# Reshaping an antibody interface on a Burkholderia DUF2528 family protein

A phenylalanine at the end of a helix marks this site on the target, a DUF2528 family protein from Burkholderia. Glutamates line the helix and a neighboring loop, placing negative charge close to the aromatic ring. The binder is an antibody Fv made of a VH and a VL chain. All structures and reported effects on binding come from computation, not experiment.

Target sequence: MKKIYELTYADGYRMKVEIDHSIMTDEQLHEINSFWGGAASRAARDGVLNAVLMMFCTTFMDACIEFMDPVAAFDKGDIEGWPPISGTHGIRVVDFEPFDFEPENVDVREVM

Starting antibody: VH: EVQLQQSGAELVKPGASVKLSCKASGYTSTYVYIHWVKQRPGRGLEWIGRINLNSGSTKYNEKFKSKATLTVDKPSSTAYMQLSSLTSEDSAVYYCARTEFLLTTKLEYWGQGTTLTVSS VL: QAVVTQESALTTSPGETVTLTCRSSTGAVTLAHLANWVQEKPDHLFTGLIGGTSNRVPGVPARFSGSLIGNKAALTITGAQTEDEAIYFCALFSDGIFVFGGGTKLTVL

Computed backbone of the complex, before any changes:
């Protein structure tokens, strides 16, 4: 069954992903989680689904910094350890906030 | 049809190096890994390491880090394993096996094996 | 590094159900180990049977199934056939590496 998850990093970076649990089974989630070190502790602490989604959000944010088209980067296989994210492997990015990475948004304040 | 074609048997002297090959034919993708496995009689199978055929990214069993070097030639879909400073302990049959990362990692296709004999 | 342990040998008969097991020295085998089962037939003929604990390689007969039983990975052959006589290896995957068991020699009489 497909379910949509909203992922929020800290102060408001938001994205939505759809997980097709008929494709992205617990076995598939463990395959992704186990690719990376620390898999057992992440799964024990957060559950395997949340472990994968939490890592996905930060990986996607990094891809937004590194690539003009982060979705295409995943779909071309440029992001090792992650499937395509257009839905064919049970994960689809539904919506994501673009990074507003402009110098004009920096406030400068002198401190002691 | 996916097939893994390994290079022929090698007879080499101690102290030499050898480069074994594994050519993957059929479907390939950015998610395909070639694994290398050592078999000696009565000693089962030992996993040496893996390499991504697209990126060249490697992972090694710590036991083999100083012995084996994995590389790829992406245009030919050929993975290589160089074994250095050969001793009689390196005499074995070496296999390559293919996995595709994502959804299910399965060691489903295996090469025919390459026999390496290290003899003075 | 973990030691992966299998029965050294098992004997069965055609039509019988037989279960091979795979245990890890570090603790219970779980879905996180992505257990693989590989068959070796004479003259170094290796083929994959199962990966991800229970996912059958396409073309592998349905009589082969993978599961977790207790703290172990298991390969069950339901209705063994004479051509199933072979050596069966399990391999456990975690943190990007495989560790193989010693193999189980299955004899079908």
């Amino acid at each position: 069954m497909k379910k949509i998850y909203e992922l929020t990093y800290a102060d408001g970076y938001r994205m939505k992903v759809e997980i097709d649990h008929s494709i992205m089974t617990d076995e598939q989630l463990h395959e992704i989680n186990s690719f990376w070190g620390g898999a057992a502790s992440r799964a024990a602490r957060d559950g395997v689904l949340n472990a994968v989604l939490m890592m996905f959000c930060t990986t996607f944010m990094d891809a937004c910094i590194e690539f003009m088209d982060p979705v295409a980067a995943f779909d071309k296989g440029d992001i090792e350890g992650w499937p395509p994210i257009s839905g064919t492997h049970g994960i689809r990015v539904v919506d994501f906030e673009p990074f507003d990475f402009e110098p004009e948004n920096v406030d400068v304040r002198e401190v002691m | 049809e996916v097939q893994l074609q390994q290079s022929g048997a090698e007879l080499v002297k101690p102290g030499a190096s050898v480069k074994l090959s594994c050519k993957a034919s059929g479907y390939t993708s950015t998610y395909v890994y070639i694994h290398w496995v050592k078999q000696r009689p009565g000693r089962g199978l030992e996993w040496i390491g893996r390499i991504n055929l697209n990126s060249g990214s490697t992972k090694y069993n710590e036991k083999f880090k100083s012995k084996a070097t994995l590389t790829v030639d992406k245009p030919s879909s050929t993975a290589y394993m160089q074994l250095s400073s050969l001793t009689s302990e390196d005499s074995a049959v070496y296999y390559c096996a293919r996995t595709e990362f994502l959804l299910t990692t399965k060691l489903e296709y295996w090469g025919q094996g390459t026999t390496l004999t290290v003899s003075s | 590094q973990a030691v992966v342990t299998q029965e050294s040998a098992l004997t069965t008969s055609p039509g019988e159900t037989v279960t091979l097991t795979c245990r890890s020295s570090t603790g219970a085998v779980t879905l996180a180990h992505l257990a693989n089962w590989v068959q070796e037939k004479p003259d170094h003929l290796f083929t994959g049977l199962i990966g991800g604990t229970s996912n059958r390689v396409p073309g592998v007969p349905a009589r082969f199934s993978g599961s977790l039983i207790g703290n172990k990975a298991a390969l069950t052959i339901t209705g063994a056939q004479t051509e199933d006589e072979a050596i069966y290896f399990c391999a456990l995957f975690s943190d990007g590496i495989f560790v193989f068991g010693g193999g189980t020699k299955l004899t079908v009489l």

Numbering runs sequentially along each chain. Antibody residues carry the prefix VH or VL.

At the start, the antibody meets the target helix from E27 to F35 mainly through CDR-H3 and the VL loops. VH Y33 and VH S57 hydrogen-bond to E80 in the neighboring target loop, while VH F101 lies against both helix and loop. Each round alters the current lead, the best design so far, and is judged against it.

## Round 1: VH T105L

The binding outlook for VH T105L is likely positive. In CDR-H3, the threonine hydrogen-bonds to target E31 through both backbone and side chain. Leucine keeps the backbone bond and exchanges the other for nonpolar contact with the glutamate.

Nearby contacts shift too: VH L102 reaches target I32 and VL F93 reaches target F35, although VH T104 loses a backbone bond to target Q28. The benefit may therefore come from how the whole loop settles. This design becomes the current lead.

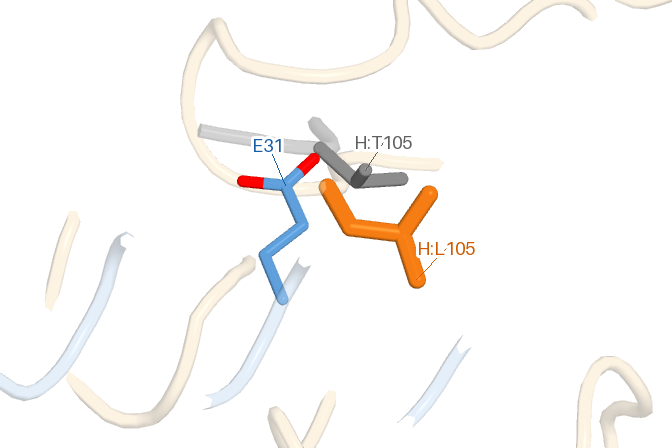
VH T105L beside target E31, with the old side chain in gray, the new one in orange and the target in blue. Here and below, any dashes link polar atoms that lie close in one sampled model; the text goes by what most predictions agree on, which may be fewer bonds.

## Round 2: VL G52R

With VL G52R, predicted binding weakens sharply. The CDR-L2 glycine only grazes target E27. Arginine rests against E27, hydrogen-bonds to target Q28 and forms a salt bridge with target E31.

A positive charge seems well suited to this acidic helix, but VH T104 loses its contact with E27 and its backbone bond to E31. The long side chain probably competes with CDR-H3 for the same surface. Glycine stays.

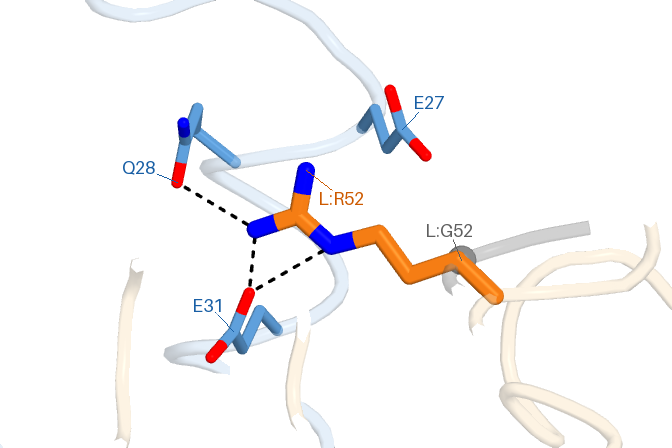
VL G52R with target E27, Q28 and E31.

## Round 3: VH Y33F

VH Y33F is expected to weaken the complex greatly. This CDR-H1 tyrosine sets its ring against target F35 and donates a hydrogen bond to target E80. Phenylalanine preserves the ring contact but lacks the hydroxyl.

A new salt bridge from VH R50 to E80 does not make up the difference, and VL F93 also leaves F35. The hydroxyl appears to help hold this region in place, and tyrosine is retained.

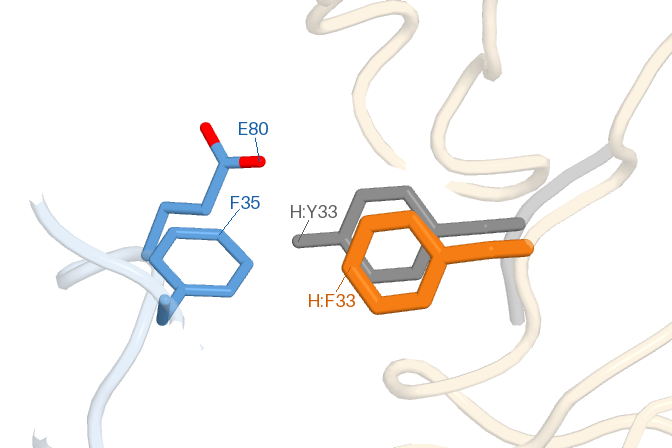
VH Y33F with target F35 and E80.

## Round 4: VH Y31I/VL F93Y

For VH Y31I/VL F93Y, the binding outlook is likely neutral. VH Y31, in CDR-H1, rests on target P84, whereas isoleucine only brushes target W82 and P84. In CDR-L3, tyrosine meets target S34 and F35 just as phenylalanine does.

VH N52 and VH S55 gain hydrogen bonds to target E80, while VH F101 loses target F35 and VL D95 loses its bond to target A39. These changes may cancel, but the effects of the two replacements cannot be separated. Neither is kept.

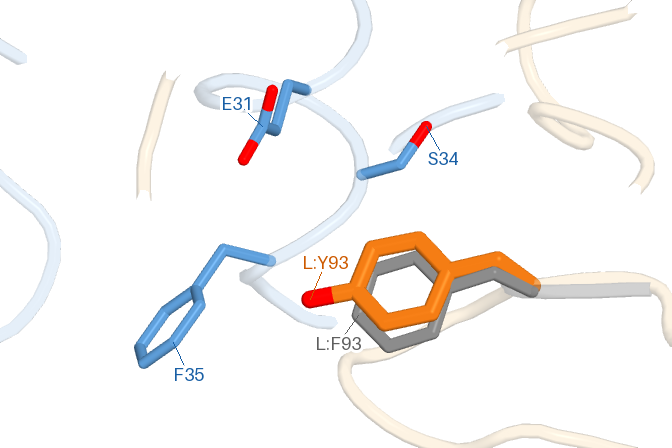
VL F93Y with target E31, S34 and F35.

## Round 5: VH Y31V

With VH Y31V, modelled binding weakens. Valine gives up the tyrosine's contact with target P84 and only skims target G77. Backbone bonding between VH L105 and target E31 is lost, as is the bond from VL D95 to target A39, although VH N52 again finds target E80.

Valine is probably too short to reach the proline. The slightly larger isoleucine was tolerated, but only alongside another replacement. The current lead keeps its tyrosine.

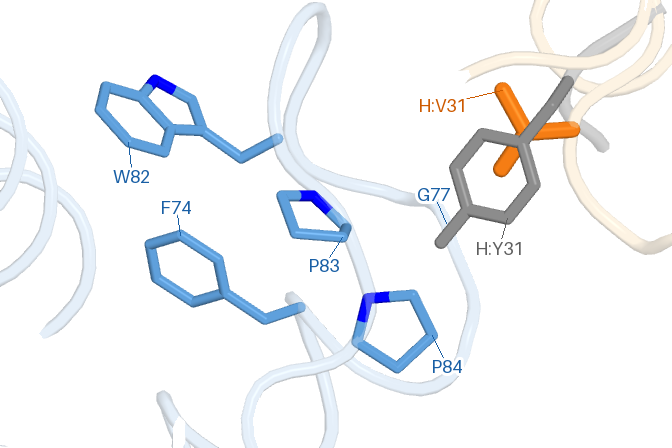
VH Y31V with target F74, G77, W82, P83 and P84.

## Round 6: VH T104I

VH T104I is expected to strengthen the complex. The CDR-H3 threonine touches target E27 and bonds to target E31 through its backbone. Isoleucine preserves both interactions and extends to target Q28, while VH L105 loses its nonpolar contact with E31.

Glutamate and glutamine have hydrocarbon stems beneath their polar tips. Isoleucine plausibly covers those stems better while keeping threonine's branched shape. The current lead now carries VH T104I/T105L.

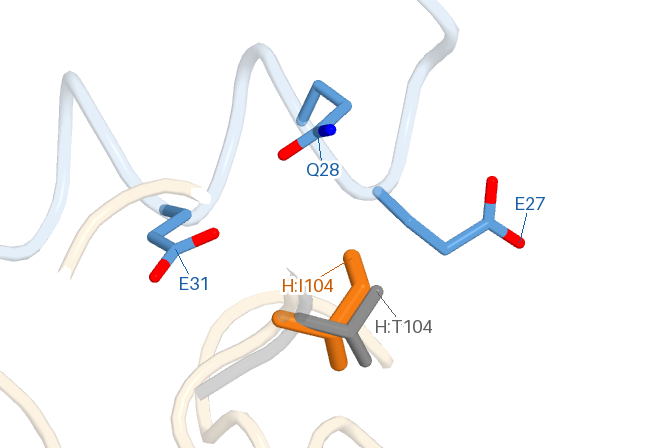
VH T104I with target E27, Q28 and E31.

## Round 7: VL D95S

The binding outlook for VL D95S is likely negative. In the current lead, this CDR-L3 aspartate lies against target G37 and accepts hydrogen bonds from the backbone of target G38 and A39. Serine retains only the backbone-to-backbone bond with target S34.

Backbone NH groups at the start of a helix are good partners for a carboxylate, and the short, neutral serine apparently cannot fill that role. Aspartate stays.

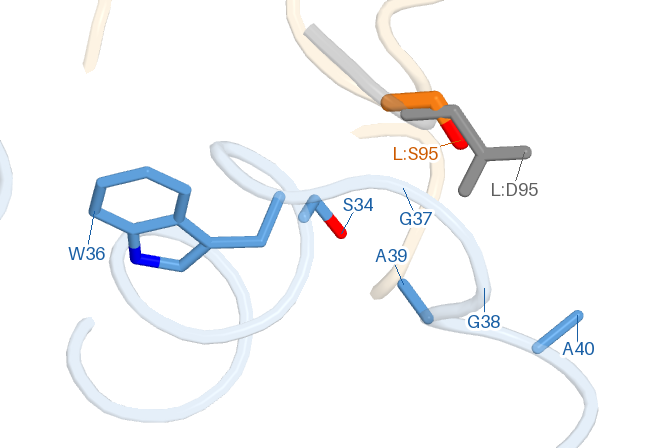
VL D95S with target S34 and the stretch from W36 to A40.

## Round 8: VH Y33F/VL F93H

With VH Y33F/VL F93H, predicted binding declines. VH F33 still meets target F35 but has no contact with target E80. VL H93 gains a hydrogen bond to target S34 and gives up the phenylalanine's contact with F35. VL A32 and VL D95 both lose their backbone bonds to S34.

Round 3 suggests that the missing hydroxyl contributes to the decline. The histidine's share is uncertain, since it is not tested alone and the current lead has since changed. Both replacements are dropped.

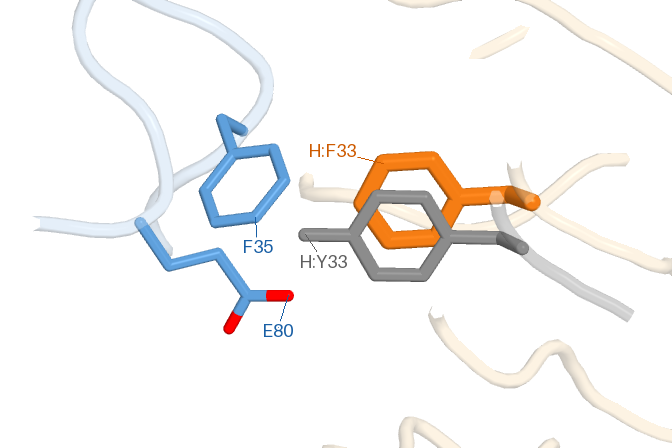
VH Y33F with target F35 and E80.

## Round 9: VH L102T/VL S94Y

VH L102T/VL S94Y is expected to weaken the complex severely. Before the change, VH L102 in CDR-H3 sits against target I32 and P83 and bonds to target E31 through its backbone. VL S94, in CDR-L3, scarcely reaches target S34.

The variant cannot be placed reliably on the target, so its contacts are unknown. Threonine may underfill a hydrophobic patch, or tyrosine may crowd the helix, but neither explanation can be confirmed. The current lead stands.

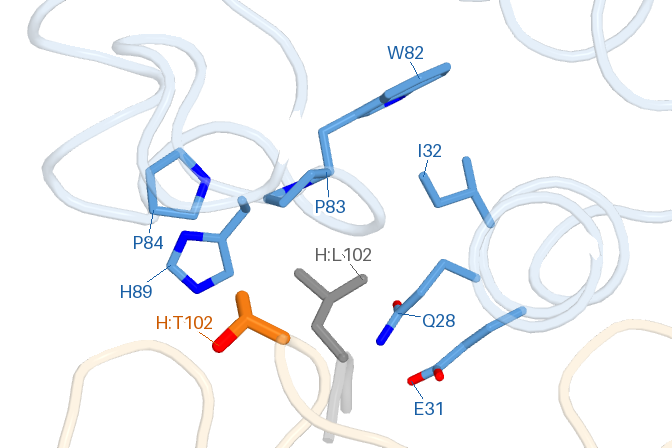
VH L102T with target residues including E31, I32, P83 and H89.

## Round 10: VL L34F

For VL L34F, the binding outlook is likely negative. The CDR-L1 leucine lies against target H30 and E31. Phenylalanine keeps these contacts and adds target E27, but VH L105 loses its backbone bond to E31.

As in round 2, added bulk beside this helix seems to disturb CDR-H3, even as the new residue touches more of the target. Leucine is retained.

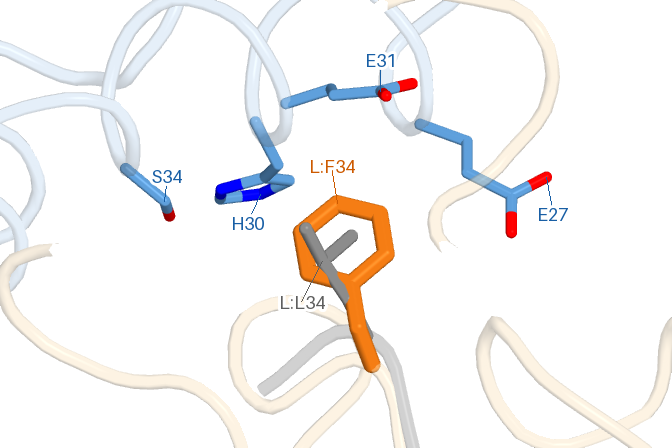
VL L34F with target E27, H30, E31 and S34.

## Round 11: VH R50Y/VL G96L

With VH R50Y/VL G96L, computed binding falls steeply. The CDR-H2 arginine rests against target F35, which tyrosine hardly reaches. The CDR-L3 glycine makes a backbone-to-backbone bond with target S34, and leucine trades this for contact with target F35, W36 and G37.

VL D95 also loses its bond to S34, VL F93 leaves F35, and VH I104 loses its bond to target E31. Glycine may permit a close backbone approach that leucine prevents, although either replacement could be responsible. Neither is kept.

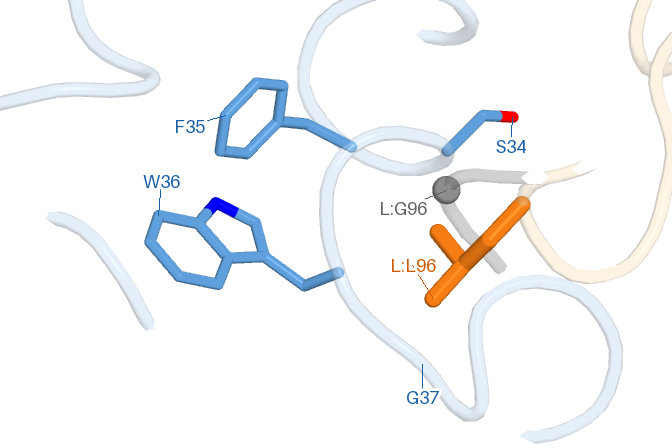
VL G96L with target S34, F35, W36 and G37.

## Round 12: VH S57N/VL A32V

VH S57N/VL A32V is expected to strengthen the complex. In CDR-H2, asparagine lies against target E80 without the serine's hydrogen bond, while VH N52 and VH S55 gain bonds to that glutamate. In CDR-L1, valine keeps the alanine's backbone bond to target S34 and shifts its contact from target H30 to A39 and A40.

A small hydrophobic side chain suits those alanines, and polar neighbors suit E80. Either change could explain the gain, although the same new bonds to E80 appear in round 4 without a net benefit. Both replacements join the current lead.

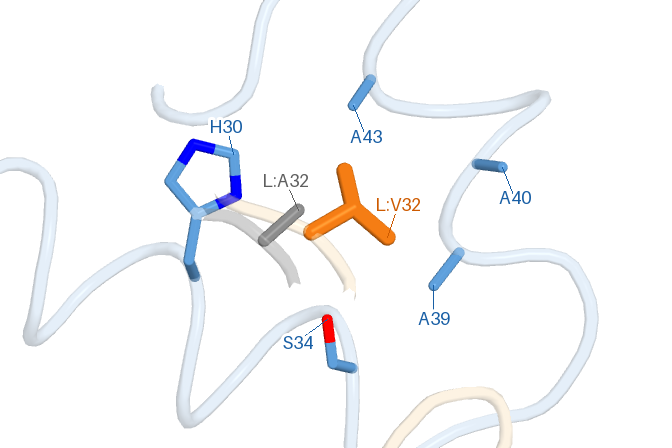
VL A32V with target H30, S34, A39, A40 and A43.

## Round 13: VL V32W

The binding outlook for VL V32W is likely strongly negative. Tryptophan keeps the backbone bond to target S34 and the contact with target A40, but exchanges target A39 for H30. Farther away, VH Y33 and VH N52 lose their close fit against target E80, and VH L102 leaves target H89.

These distant losses suggest that the large ring shifts the whole Fv at a spot that accommodates alanine or valine. Valine stays.

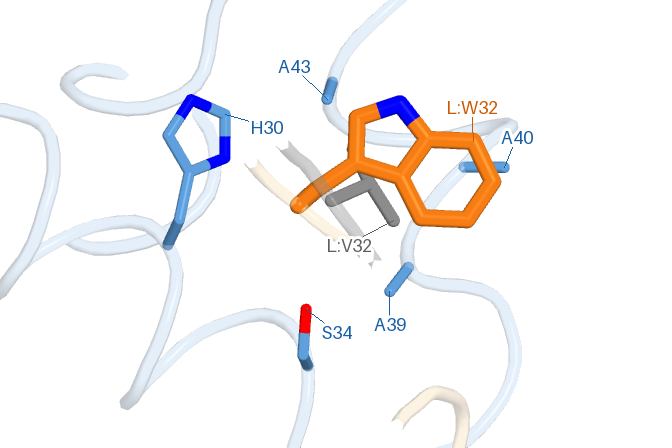
VL V32W with target H30, S34, A39, A40 and A43.

## Round 14: VH I104T/VL L31T

With VH I104T/VL L31T, predicted binding weakens. Restoring threonine in CDR-H3 leaves only glancing contact with target E27, Q28 and E31, without the backbone bond to E31. In CDR-L1, threonine keeps the leucine's contact with target H30 and adds a hydrogen bond to it.

Round 6 points to the loss of isoleucine as a likely cause, while the effect of VL L31T alone remains unknown. Neither replacement is kept.

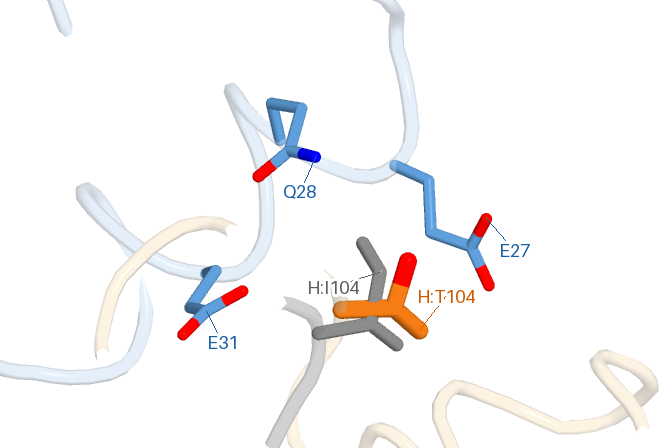
VH I104T with target E27, Q28 and E31.

## The resulting design

The best design comes from round 12 and carries VH S57N/T104I/T105L with VL A32V. It is predicted to bind far better than the starting antibody, and its interface is modelled with confidence.

Final antibody: VH: EVQLQQSGAELVKPGASVKLSCKASGYTSTYVYIHWVKQRPGRGLEWIGRINLNSGNTKYNEKFKSKATLTVDKPSSTAYMQLSSLTSEDSAVYYCARTEFLLILKLEYWGQGTTLTVSS VL: QAVVTQESALTTSPGETVTLTCRSSTGAVTLVHLANWVQEKPDHLFTGLIGGTSNRVPGVPARFSGSLIGNKAALTITGAQTEDEAIYFCALFSDGIFVFGGGTKLTVL

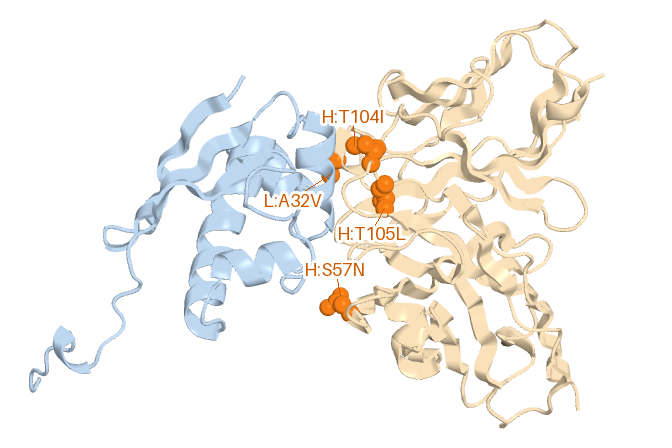
The final complex, with the target in pale blue, the binder in pale orange and the side chains that differ from the start as orange spheres.

## What this target wants from a binder

Along target E27, Q28 and E31, the predictions favor aliphatic side chains at VH I104 and VH L105, with the CDR-H3 backbone supplying hydrogen bonds. VH F101 and VH L102 bridge from the helix to the target loop around W82 and P83, though neither is varied alone. VH Y31 is preferred over valine beside target P84.

Around target F35 and E80, they favor the ring and hydroxyl of VH Y33, accompanied by polar CDR-H2 residues. From target S34 to A40, they favor the carboxylate of VL D95, a compact hydrophobic residue such as VL V32 and, less certainly, glycine at VL 96.

The predictions argue against removing that hydroxyl or carboxylate, and against the bulk of VL R52, VL W32 or VL F34. Here a new contact, even a salt bridge, can cost more than it adds if it displaces the interactions already holding the helix.